Q: The target is the flagellar export chaperone FliS, from Gammaproteobacteria: MLIAGAQDRIAEARGAMERQQVARQGELVGKAISIVDNLRVSLDHSKGGELAGNLGDLYDYMQRRLVEANATSDPAILAEVHGLLGTVREGWEAIPAEFRHSAT

The starting nanobody, numbered sequentially along its chain, is: QVQLVESGGGLVQAGGSLRLSCAASRSKYPMDLMGWYRQAPGKQRELVADIYSDGTPKYADSVKGRFTIARDNAKNTAYLQMNSLKPEDTAVYYCNALRTKPLALMLWGQGTQVTVSS

Modelled complex:
Amino acid sequence: MLIAGAQDRIAEARGAMERQQVARQGELVGKAISIVDNLRVSLDHSKGGELAGNLGDLYDYMQRRLVEANATSDPAILAEVHGLLGTVREGWEAIPAEFRHSAT
Amino acid sequence: QVQLVESGGGLVQAGGSLRLSCAASRSKYPMDLMGWYRQAPGKQRELVADIYSDGTPKYADSVKGRFTIARDNAKNTAYLQMNSLKPEDTAVYYCNALRTKPLALMLWGQGTQVTVSS
């Protein structure tokens, strides 16, 4: 639900970017960042353990990338974050290895 | 109304150093992410460095080992120490900040000229 909302804001931001609506682009990227931040602060570390920590790192990465996407008006960065959110929605095992930590 | 106050730029010879600062001191809410982008004439704006509220930095490959970003959370201020400057570092440097509370807000500074002569 929140993940799909972030993806929708990103898709809308890409549309605004294509139409050179810089103010609208920034508003929509900002909303996506807020949703990602809500996902990050909602992590239950007491139940999730290592998984919750890895998702937190991924959400932090997404926020950095979204700021850069807006700063450079780069639709490829929006597509990257949209894809990562899709991966999180579909399951943990598909998340890139650099955002996963081994349990030892 | 929150605004970013930038300082530090100027003209320096190659191999020299400059220190930029960027303050959001009028915000009663902390900045989650602060950093600098730069834009040379005819080029796209590119990330130089940013730093998260926990102190975790990120650098563009072109500046790693030469630039250091730091922040003072009590002052809502970030600092960019630029060492071993090269002519290709010549650009307008824009401070950027992200605040997620109470609502997400992305702020941009007016830009600071950095000119590195050979």

A: All structures and binding effects here are computational predictions, not experimental measurements.

Q: What does P57W do in the binder's CDR2, where the proline only grazes the target's R64?

A: Predicted affinity falls, and the starting design stays. The mutant has no reliable pose, so I can only infer that the loop needs proline's rigidity or cannot house tryptophan.

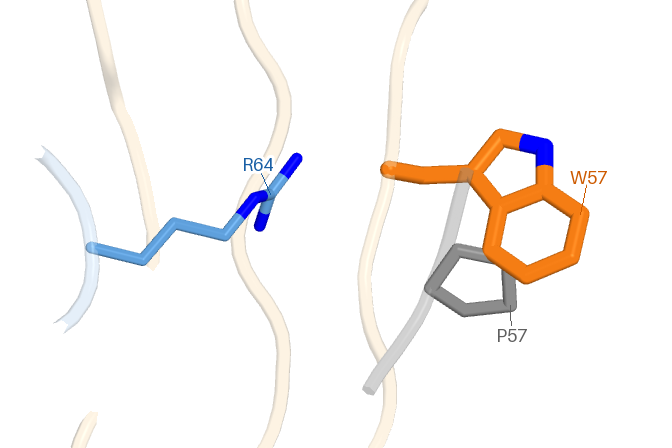
P57W near the target's R64, with the old side chain gray, the new one orange and target residues blue. These views use one predicted model apiece and draw its polar contacts as dashes; the text follows the consensus of the predictions, so the two can differ.

Q: In CDR3, N96 makes only slight contact with the target's V67. What about N96H?

A: The swap is predicted to be deleterious and is dropped. Its placement on the target is uncertain, though a ring may fit poorly at the base of this loop.

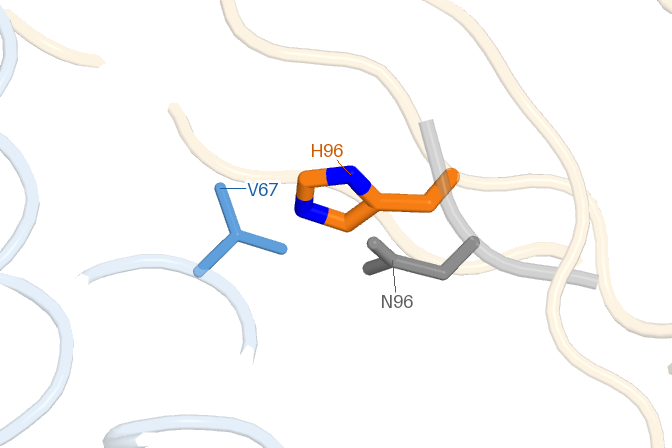
N96H beside the target's V67.

Q: CDR2's T56 has a backbone hydrogen bond with the target's R64. How does T56S fare?

A: Predicted affinity rises, making this the best design so far. Serine keeps the bond, and the binder's framework L47 now packs against the target's E68. Losing threonine's branching methyl may let the binder settle more comfortably.

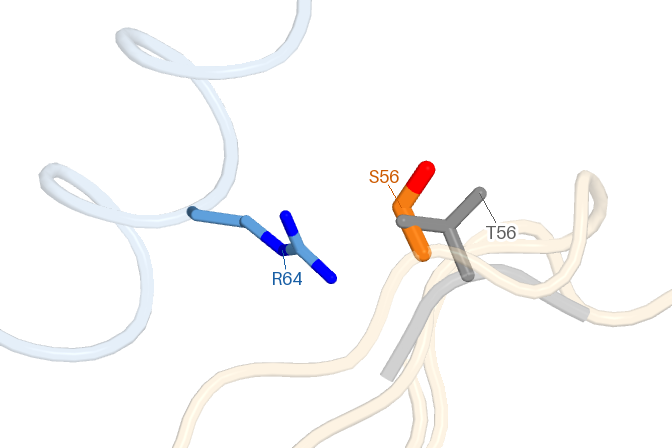
T56S with the target's R64.

Q: And S56Q, replacing the serine that now holds that bond?

A: It is predicted to be neutral, so serine stays. The bond survives, presumably because it depends on the backbone. Elsewhere, the binder's Y52 gains packing on the target's R64, while the binder's K101 loses a salt bridge to the target's D37.

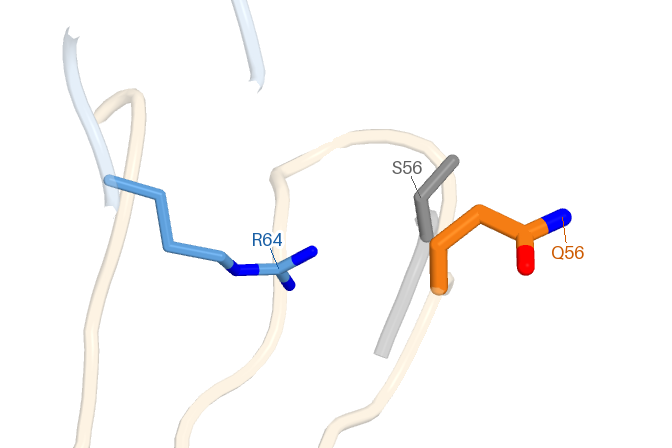
S56Q next to the target's R64.

Q: Back at the binder's P57, which skims the target's R64, what happens with P57Q?

A: Predicted affinity is far lower, with no trustworthy pose, and proline is retained. Since both glutamine and tryptophan do worse, proline's hold on the loop's shape is a likelier explanation than size alone.

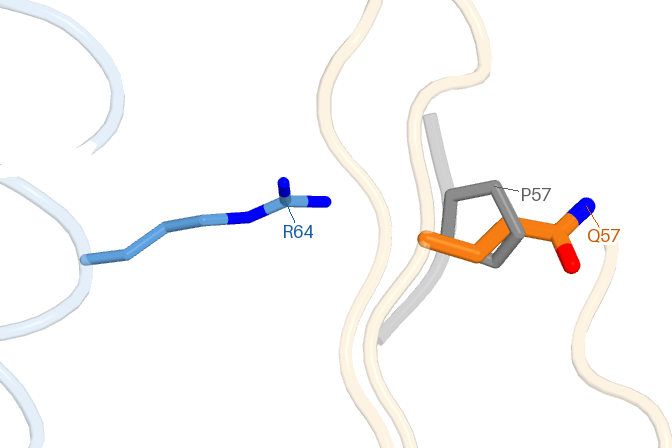
P57Q laid onto the earlier design's pose, near the target's R64.

Q: CDR2's Y52 now rests on the target's D60 and hydrogen-bonds to its Q63. What follows from Y52F?

A: The predicted effect is positive, and the swap joins T56S. Phenylalanine gives up the hydrogen bond but packs against the target's D60 and R64, while the binder's M106 reaches the target's I33. The hydroxyl seems dispensable, and removing it may allow a better fit nearby.

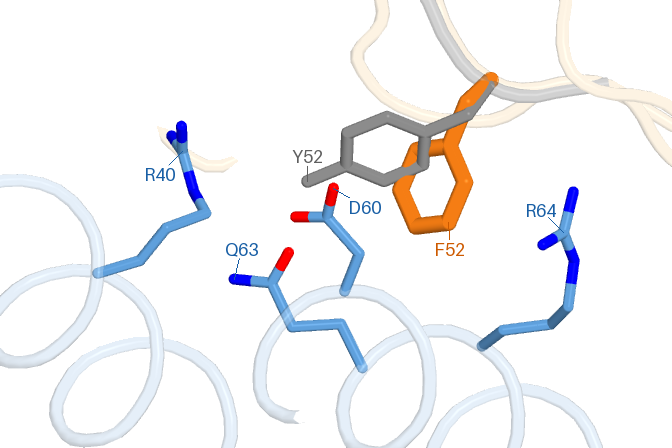
Y52F among the target's R40, D60, Q63 and R64.

Q: Its CDR2 neighbor I51 has only marginal contact with the target's R64. What about I51W?

A: This mutant is far inferior by the score and is discarded. No dependable pose emerges. This position usually faces into a nanobody's core, where tryptophan could distort the fold.

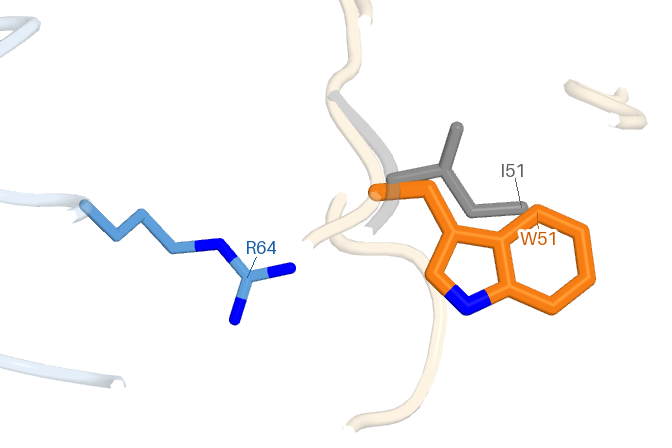
I51W superimposed on the earlier design's pose, with the target's R64.

Q: D50, also in CDR2, packs against the target's R64 and forms a salt bridge with it. What does D50E do?

A: Predicted affinity falls sharply, so aspartate stays. The binding arrangement becomes uncertain even though the charge is unchanged, suggesting that the pairing needs aspartate's shorter reach.

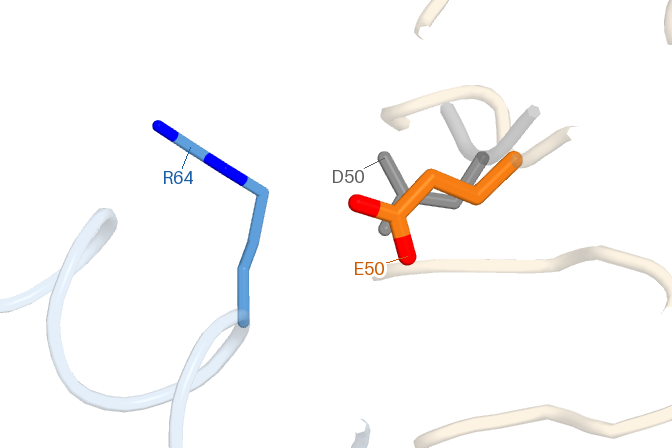
D50E alongside the target's R64.

Q: In CDR1, the binder's L33 lies against the target's R64 and V67. How does L33I compare?

A: It is predicted to be strongly deleterious, leaves the pose unresolved and is not kept. The two side chains are equally large and similarly hydrophobic, so shape probably matters: isoleucine branches closer to the backbone.

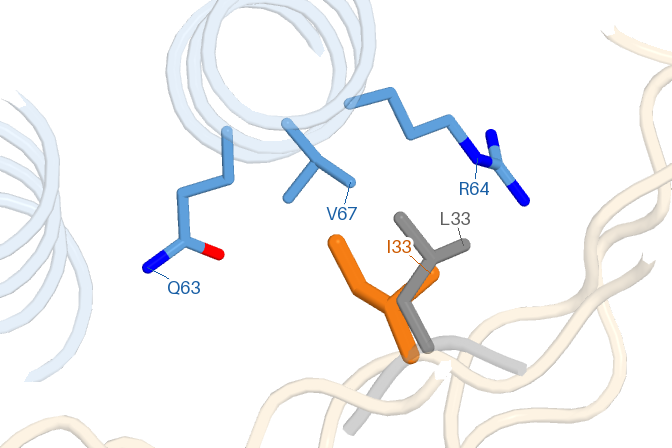
L33I with the target's Q63, R64 and V67.

Q: What if S56E puts an acid where the binder's serine makes its backbone bond to the target's R64?

A: Predicted affinity is about the same, and serine remains. Glutamate preserves the backbone bond but adds no salt bridge, so its charge apparently goes unused.

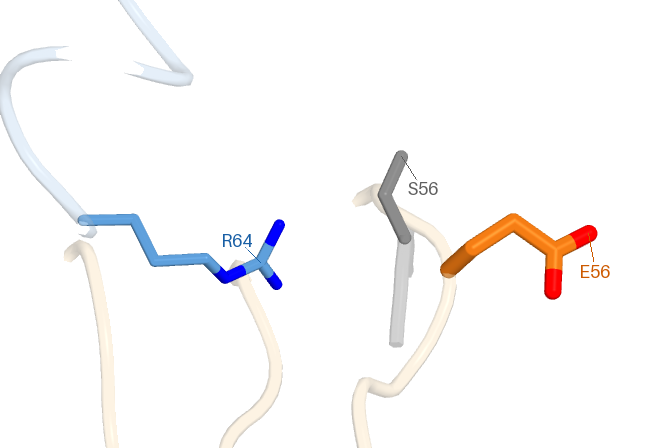
S56E close to the target's R64.

Q: The binder's F52 packs on the target's D60 and R64. What is the effect of F52T?

A: Predicted affinity is higher, and T52 enters the best design so far. Threonine only brushes the target's R64, but the binder's D50 gains a backbone hydrogen bond with that arginine. The binder's K58 also comes near it, a potentially repulsive pairing. A smaller residue may let CDR2 sit better around the arginine, outweighing the lost ring contacts.

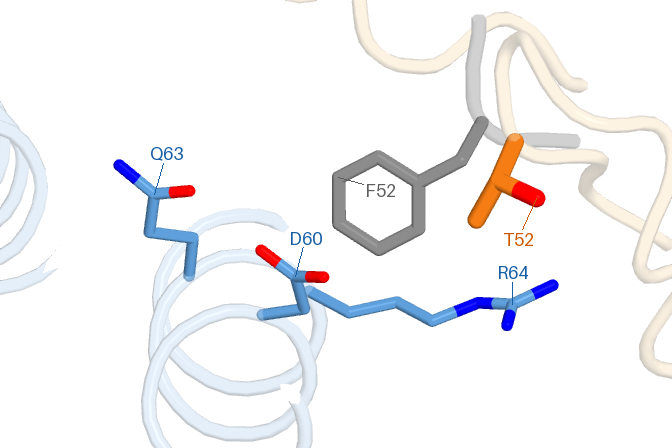
F52T facing the target's D60, Q63 and R64.

Q: That K58 in CDR2 packs on the target's R64, sits near the like charges of R64 and R65, and forms a salt bridge with E68. What about K58Y?

A: The predicted effect is strongly negative, so lysine stays. Tyrosine hardly meets the target's R64, and the salt bridge is gone. The binder also loses D50's backbone bond to R64 and its framework Y37's packing on the target's T72. Lysine's contacts appear to be worth more than any repulsion costs.

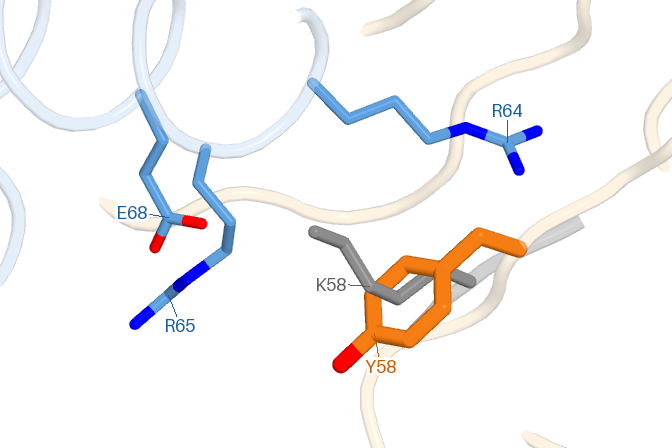
K58Y with the target's R64, R65 and E68.

Q: The binder's D50 now meets the target's R64 through packing, a salt bridge and a backbone bond. How does D50F fare?

A: Predicted affinity is much lower, no pose is convincing, and the swap is rejected. Phenylalanine cannot form the salt bridge and, like glutamate, is larger than aspartate. Both results point to a site suited to a short acid.

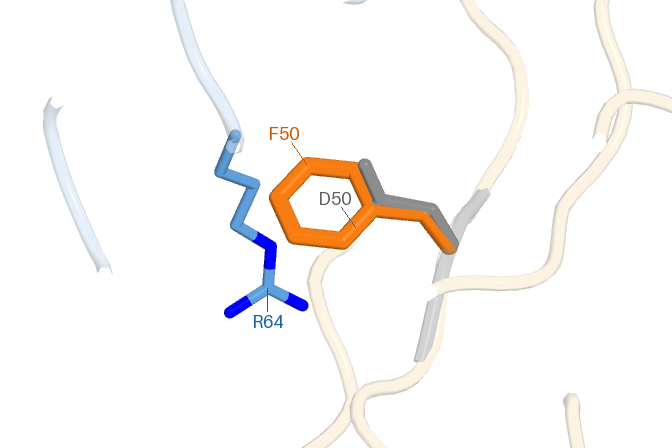
D50F placed on the earlier design's pose, beside the target's R64.

Q: CDR1's D32 has no consistent contact with the target. What does D32K do?

A: The swap is predicted to be beneficial and is carried forward. Lysine forms salt bridges with the target's D37 and D60 and a hydrogen bond with its Q63. Matching this acidic patch with a long, positive side chain probably outweighs both the proximity of the target's R40 and the loss of packing between the binder's D50 and the target's R64.

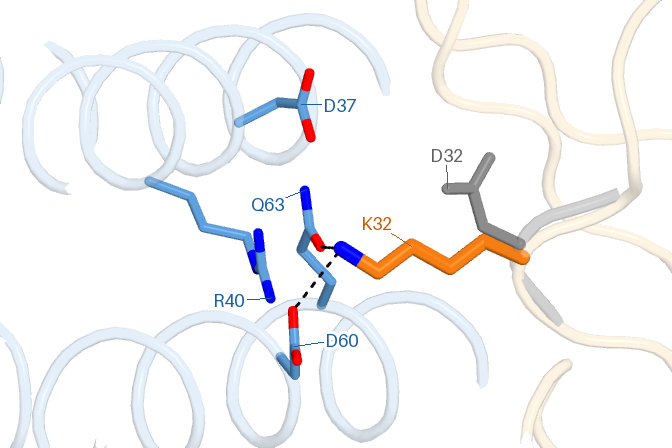
D32K amid the target's D37, R40, D60 and Q63.

Q: R99 in CDR3 also lacks a lasting target contact. What about R99Q?

A: The predicted effect is negligible, and arginine stays. Glutamine makes no stable contact either, so this side chain probably contributes little to the interface.

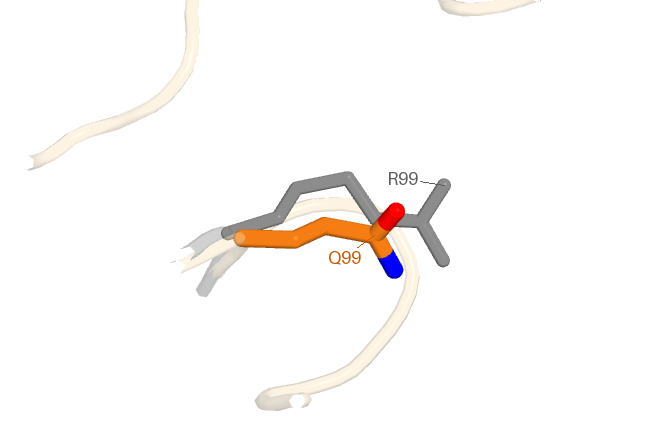
R99Q, with no target residue close enough to be drawn.

Q: Next door, the binder's T100 packs against the target's D37. What happens with T100K?

A: Predicted affinity falls, so threonine is kept. Lysine maintains the packing and adds a salt bridge to that aspartate, but the binder's K32 loses its hydrogen bond to the target's Q63, and the binder's A104 comes off the target's S34. A second lysine at an acid that already has a partner may disturb more than it adds.

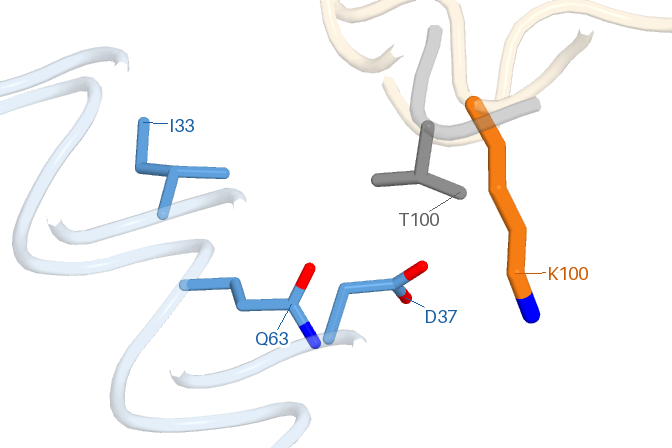
T100K with the target's I33, D37 and Q63.

Q: And S56D, at the binder serine with the backbone bond to the target's R64?

A: Predicted affinity is essentially unchanged, and serine stays. Aspartate keeps the bond and adds a salt bridge to the arginine. The contacts do not explain why this brings no gain.

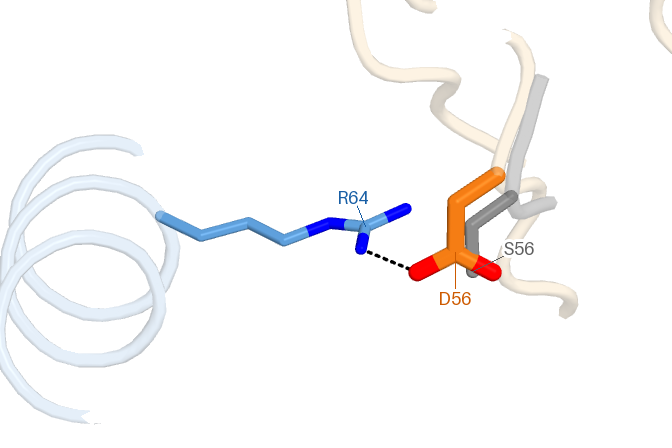
S56D beside the target's R64.

Q: Which design is best overall?

A: The one carrying D32K/Y52T/T56S. Its predicted affinity is far higher than the starting design's, and its interface is modelled with confidence.

Its sequence is: QVQLVESGGGLVQAGGSLRLSCAASRSKYPMKLMGWYRQAPGKQRELVADITSDGSPKYADSVKGRFTIARDNAKNTAYLQMNSLKPEDTAVYYCNALRTKPLALMLWGQGTQVTVSS

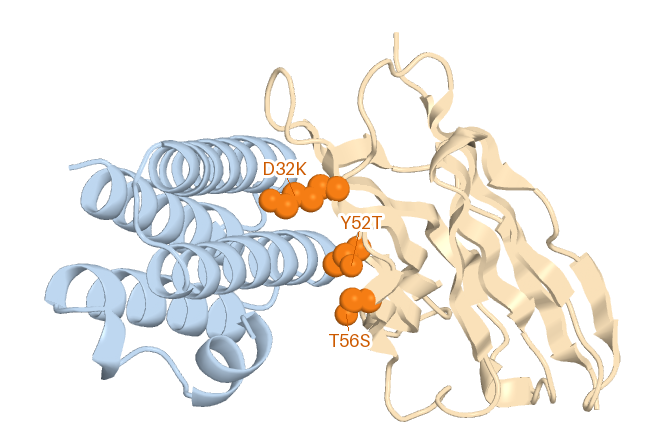
The whole final complex, with the target pale blue, the binder pale orange and the side chains that differ from the start as orange spheres.

Q: What does this target want from a binder?

A: The predictions favor a close fit around R64 on the target's helical surface. The binder supplies a short acid at 50, leucine at 33 and a backbone hydrogen bond at 56, where serine, glutamine, glutamate and aspartate do about equally well. At 52, small threonine is preferred to either aromatic tried. Two binder lysines meet the target's acids: K32 pairs with D37 and D60, and K58 with E68.

Packing completes the modelled interface, although these positions were not varied. The binder's L98 and M106 cover the target's I33 and V67, and its framework Y37, L47 and W108 lie across the target's E68, A71 and T72.

The predictions argue against replacing the binder's P57 or K58, enlarging its D50, I51 or N96, putting isoleucine at 33, or adding a lysine at 100. They favor an extra salt bridge where it engages unpaired target charges and leaves the surrounding fit largely intact.